# Mutations in a minibinder against a DUF402 domain-containing protein

The target is a DUF402 domain-containing protein from Coprobacillaceae.

Target sequence: MYDFRFDTKLMQSFVGLQITSYKCTDTITEMVDIQIGDNVYCLINEYEELDYFLLENENTVYRISDSYRNGPDNTQITVNVNQIISKVILLNEHIVLEKNDRISYDVWDTKAIIFSLNDYELCFIKEDCWFSEKIEILKGKDLLNHIFDEQGILDDFIDMKDGMAELNNEIVVFI

Starting minibinder: SEEFREYVRAVETKEDRKALRTAYMKVGFMVEDGATEDEIVKFLIDSGYIEEIRNVVLYRVYGH

All structures and binding changes described here are computed predictions, not experimental observations.

## R21V/T22Y/K26V

In binder helix 2, Arg21 lies against target Trp130 and hydrogen-bonds to the Asp128 backbone, Thr22 hydrogen-bonds to Asp156, and Lys26 pairs with Asp159 beside Met160. The candidate is predicted to bind about as tightly as the starting design, which remains the running best. Val21 meets target Cys129 and Trp130, Tyr22 reaches Phe157 and the Asp156 backbone, and Val26 retains Met160. New nonpolar contacts may offset the lost polar ones.

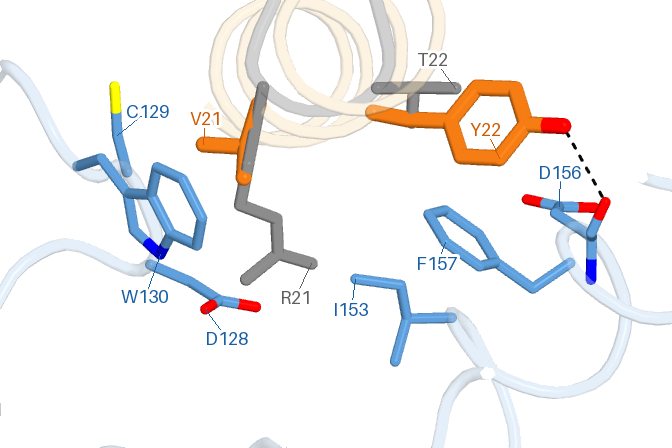
R21V/T22Y near target Trp130, Asp156 and Phe157, with old side chains in gray, new ones in orange and target residues in blue. Only one of the repeated predictions is pictured each time, with dashes for its possible hydrogen bonds; the text follows the consensus of the predictions, so the two can differ.

## F4A/R17E/L20F

Binder Phe4, in helix 1, rests against target Tyr47 and Phe131. In helix 2, Arg17 forms a salt bridge with target Glu127 and Leu20 touches Phe131. Predicted binding is weaker, and the mutations are dropped. The model cannot place this binder reliably, so its contacts are unknown. Removing the Phe4 ring or setting a negative charge near Glu127 could each be responsible.

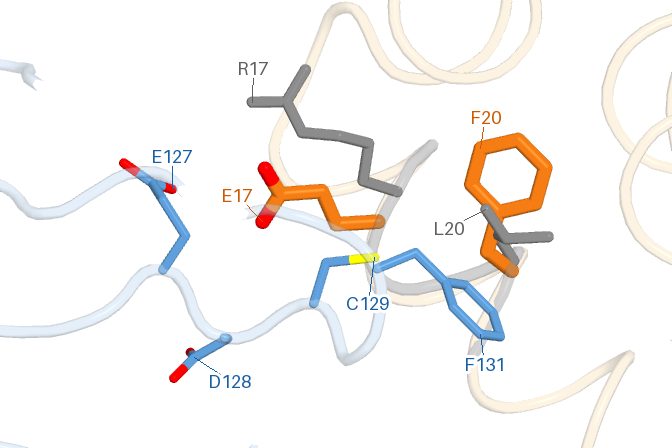
R17E/L20F with target Glu127, Cys129 and Phe131.

## R21P

This mutation replaces binder Arg21, which contacts target Trp130 and the Asp128 backbone. Predicted binding is essentially unchanged, and the running best stands. Pro21 sits against target Cys129 and Trp130, suggesting that the arginine's hydrogen bond is dispensable, although proline usually strains a helix.

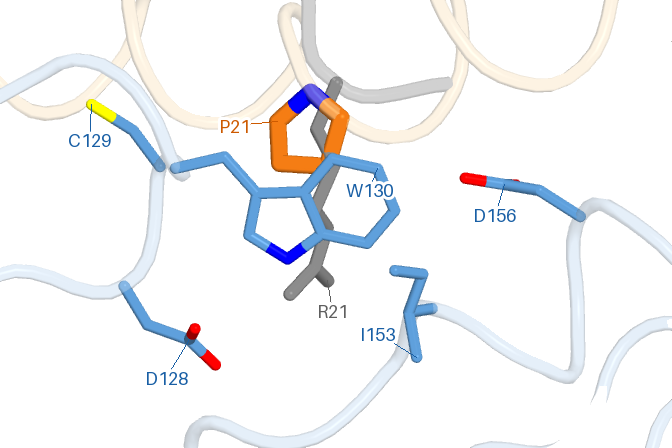
R21P with target Asp128, Cys129 and Trp130.

## K18R

Lys18, in binder helix 2, forms a salt bridge with target Asp149. The candidate is predicted to bind much like the running best and is not retained. Arg18 pairs with target Asp156 instead and hydrogen-bonds to the Gly152 backbone, apparently trading one acidic partner for an equivalent one.

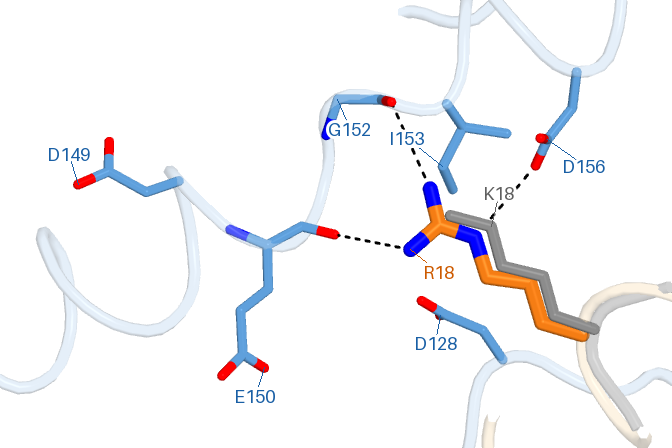
K18R with target Asp149, Gly152 and Asp156.

## V31Y

Binder Val31, late in helix 2, touches target Leu55. Tyrosine makes no appreciable difference to predicted binding, so valine stays. The ring contacts the same leucine and finds no further partner, which may explain why the extra bulk brings no benefit.

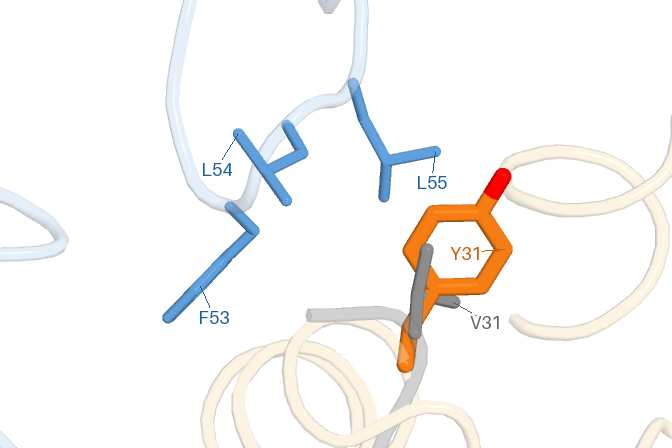
V31Y with target Phe53, Leu54 and Leu55.

## R60E

In binder helix 4, Arg60 forms a salt bridge with target Glu58. Reversing the charge leaves predicted binding about level, and the running best is unchanged. Glu60 lies against target Asn57, Glu58 and Phe131 and hydrogen-bonds to the Glu58 backbone. These contacts may compensate for bringing two negative charges close together.

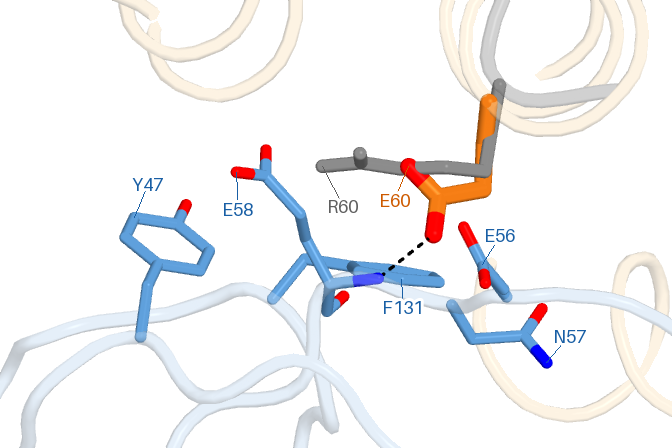
R60E with target Asn57, Glu58 and Phe131.

## G28A

Gly28, in binder helix 2, only grazes target Phe53. The alanine candidate is predicted to bind comparably and is not carried forward. Its methyl group meets Phe53, but binder Glu32 loses contact with that ring, so the changes may cancel.

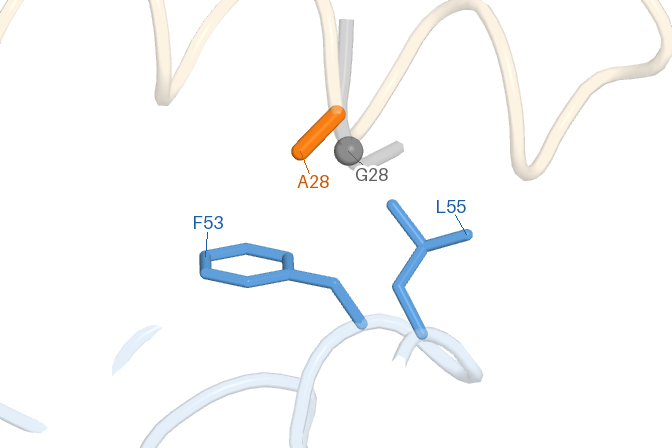
G28A with target Phe53 and Leu55.

## M25I

Binder Met25 points from the middle of helix 2 toward a hydrophobic patch of target Leu97, Trp130 and Ile153. With isoleucine, the candidate is predicted to bind more tightly and becomes the running best. Ile25 keeps those partners and adds Phe157, while binder Ser1 and Phe4 gain contact with target Glu58. The branched, less flexible side chain may fit the patch better and lose less freedom on binding.

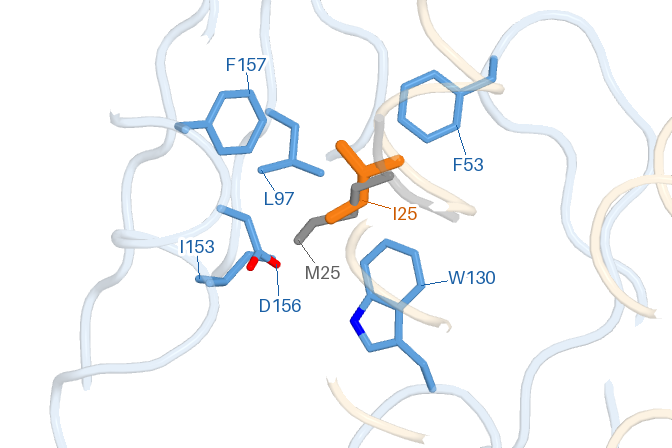
M25I with target Leu97, Trp130, Ile153 and Phe157.

## F4L/L20I/F29E

Binder Phe4 now touches target Tyr47, Glu58 and Phe131, and Leu20 also meets Phe131. Phe29, in helix 2, occupies a pocket lined by target Phe53, Leu97, Glu98, Lys99, Ser104, Phe157 and Met160. This candidate is predicted to bind far more weakly and is discarded.

Leu4 keeps only Tyr47 and Glu29 only Met160, whereas Ile20 holds Phe131 and adds Cys129. A carboxylate is probably ill suited to the largely nonpolar pocket, but its effect cannot be separated from the loss of the Phe4 ring.

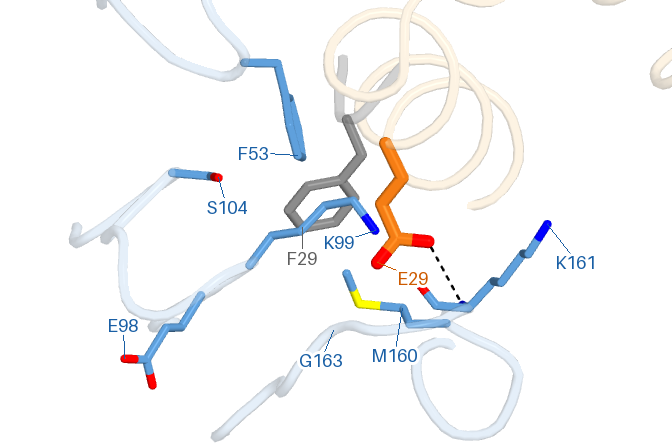
F29E with target Phe53, Lys99 and Met160.

## R60Q

In the running best, binder Arg60 lies against target Leu55 and hydrogen-bonds to Asn57. Predicted binding scarcely moves with glutamine, and the candidate is set aside. Gln60 touches Asn57 and hydrogen-bonds to the Glu58 backbone. As with glutamate, the result suggests that this position needs no positive charge.

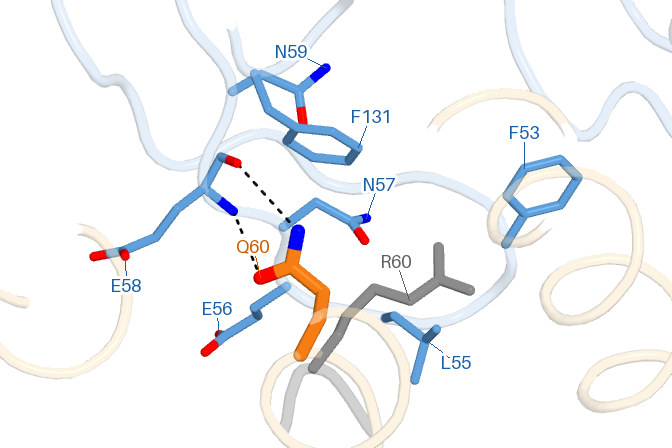
R60Q with target Leu55, Asn57 and Glu58.

## Y7L/V56A/R60Q

Neither binder Tyr7, in helix 1, nor Val56, in helix 4, makes a persistent target contact, while Arg60 meets target Leu55 and Asn57. Together the mutations are predicted to tighten binding, and all three enter the running best.

Leu7 and Ala56 also lack lasting target contacts, and Gln60 lies along Asn57 and Glu58, bonding to the latter's backbone. Binder Ser1 adds a hydrogen bond to target Glu58, and binder Arg5 and Arg9 gain salt bridges to Glu133 and Glu30, respectively. Since R60Q alone is neutral, Y7L or V56A probably contributes, perhaps by adjusting how the helices sit. The mutated residues' own contacts do not explain the gain.

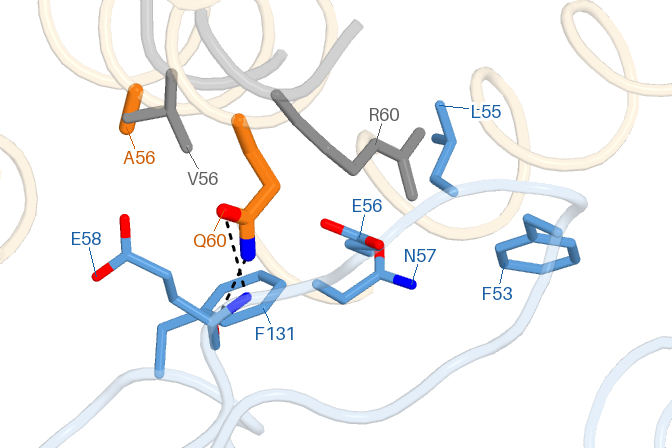
V56A/R60Q with target Leu55, Asn57, Glu58 and Phe131.

## S1H/R5I/G28V

At the binder's N-terminus, Ser1 hydrogen-bonds to target Glu58. Arg5, in helix 1, lies against target Tyr47 and pairs with Glu133, and Gly28 skims Phe53. A large drop in binding is predicted, so the running best holds.

His1 only brushes target Glu49 and Glu58, Ile5 retains just Tyr47, and binder Arg9 loses its bridge to Glu30. Val28 meets Phe53, but binder Ile25 leaves target Leu97. Either the lost polar contacts or crowding at position 28 could account for the drop.

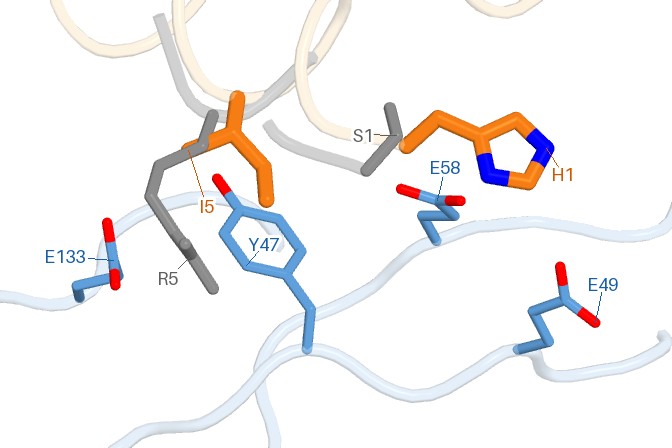
S1H/R5I with target Tyr47, Glu49, Glu58 and Glu133.

## F4L

Here the only mutation is at binder Phe4, whose ring contacts target Tyr47, Glu58 and Phe131. The candidate is predicted to bind much more weakly, and phenylalanine is kept. Leu4 still touches Tyr47 and Glu58 but no longer reaches Phe131. Hydrophobicity alone thus seems insufficient, and a broad ring is probably needed to span the two target aromatics. This mutation may also explain much of the loss with F4L/L20I/F29E.

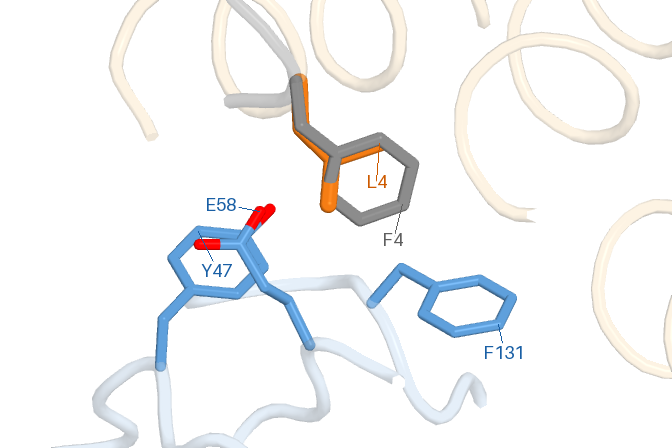
F4L with target Tyr47, Glu58 and Phe131.

## S1N/R17V/F29Y

Binder Ser1 bonds to target Glu58, Arg17 pairs with Glu127 while lying along Cys129 and Lys134, and Phe29 fills its pocket. Predicted binding is far weaker than for the running best, and none of the mutations is kept.

Asn1 preserves only its backbone hydrogen bond, and Val17 cannot form the salt bridge. Tyr29 touches target Phe53, Lys99 and Met160 but loses Leu97, Glu98, Ser104 and Phe157. The hydroxyl may prevent the ring from seating fully, though the lost polar contacts could matter too.

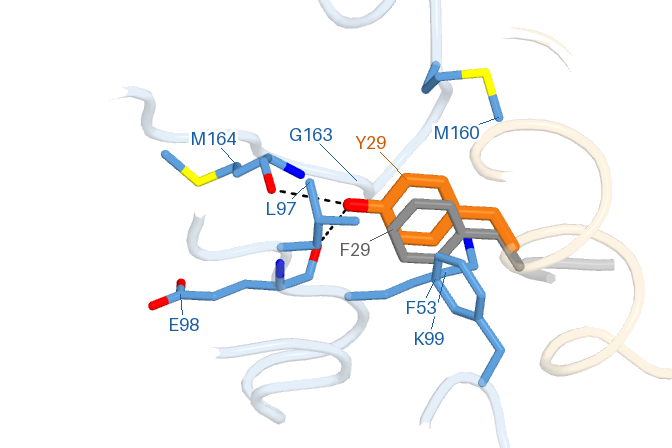
F29Y with target Phe53, Leu97, Lys99 and Met160.

## I25M/F29Y/Y59F

Binder Ile25 contacts target Leu97, Trp130 and Phe157, Phe29 sits in the adjoining pocket, and Tyr59, in helix 4, is in marginal contact with Glu58. The model predicts weaker binding, leaving the running best in place.

Met25 has the same partners as isoleucine, so any preference between them likely reflects shape or flexibility. Phe59 makes no lasting contact, and Tyr29 again reaches only target Phe53, Lys99 and Met160. Poor seating of tyrosine is a plausible cause, but so is undoing the favorable M25I mutation.

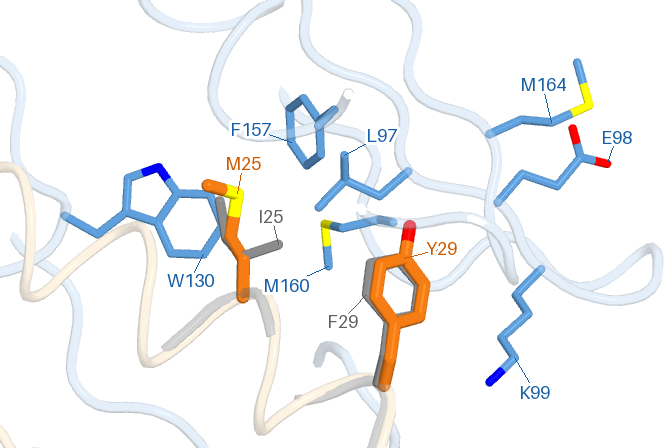
I25M/F29Y with target Leu97, Trp130, Phe157 and Met160.

## L20N/Y24E/V61P

In binder helix 2, Leu20 touches target Phe131, and Tyr24 lies among Tyr52, Asn57 and Phe131, hydrogen-bonding to Asn57. Val61, in helix 4, meets target Leu55. The candidate is predicted to bind far more weakly and is dropped. No dependable binding arrangement emerges from the model. Polar replacements probably suit the aromatic surface poorly, and proline may disturb helix 4, but the effects cannot be told apart.

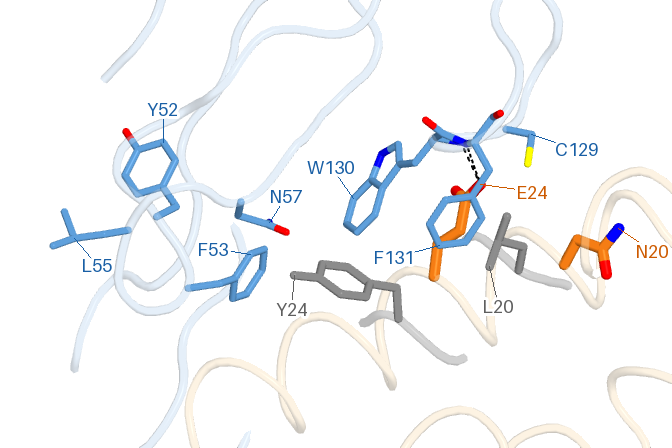
L20N/Y24E with target Tyr52, Asn57 and Phe131.

## I25T/K26R/F29N

Binder Ile25 and Phe29 cover the hydrophobic surface around target Leu97 and Phe157, while Lys26 makes only glancing contact with Asp156. Predicted binding weakens sharply, and the running best is retained.

Thr25 hydrogen-bonds to target Tyr52 but leaves Leu97 and Trp130, Arg26 pairs with Asp159, and Asn29 bonds to Lys99 while giving up most of the pocket. The new polar interactions apparently cannot make up for the lost hydrophobic burial.

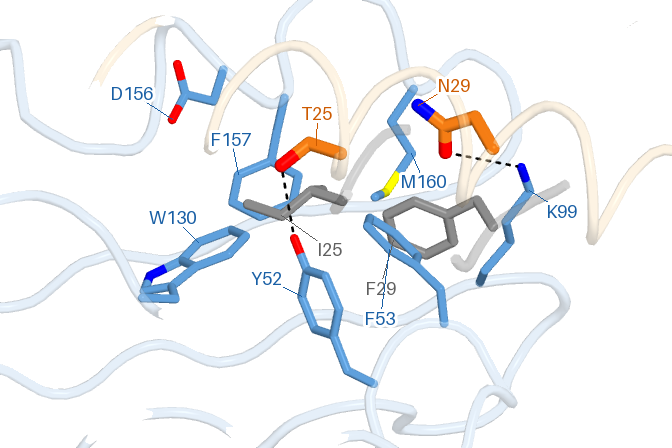
I25T/F29N with target Tyr52, Lys99, Trp130 and Phe157.

## Final design

The best design overall carries Y7L/M25I/V56A/R60Q. It is predicted to bind far more tightly than the starting design, with a confidently modelled interface.

Final sequence: SEEFRELVRAVETKEDRKALRTAYIKVGFMVEDGATEDEIVKFLIDSGYIEEIRNAVLYQVYGH

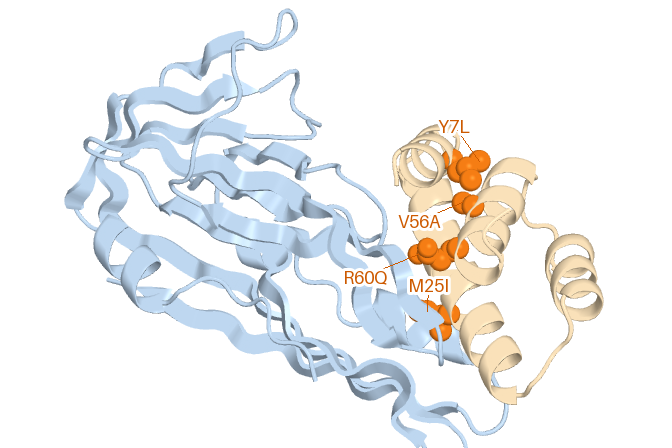
The final complex, with the target in pale blue, the binder in pale orange and side chains that differ from the start as orange spheres.

## What the predictions favor

The predictions favor a binder that covers two hydrophobic regions of the target. At target Tyr47 and Phe131, binder position 4 prefers phenylalanine, supported by Val8, Leu20 and Tyr24. At target Leu97, Trp130 and Phe157, position 25 prefers isoleucine to methionine, and Phe29 fills the adjoining pocket. Single mutations establish the preferences at positions 4 and 25, whereas the case for Leu20, Tyr24 and Phe29 rests on their contacts and on combined mutations.

Around these regions, binder Arg5, Arg9 and Arg17 complement target Glu133, Glu30 and Glu127, and Ser1 bonds to Glu58, though their individual contributions are untested. Positions 18, 21, 31 and 60 tolerate the replacements tried, as position 28 does alanine. Leu7 and Ala56 are favored together with Gln60, despite making no steady target contact.

The changes to avoid are a smaller side chain at position 4 and, less certainly, polar or charged groups at positions 20, 24, 25 and 29, including tyrosine in place of Phe29.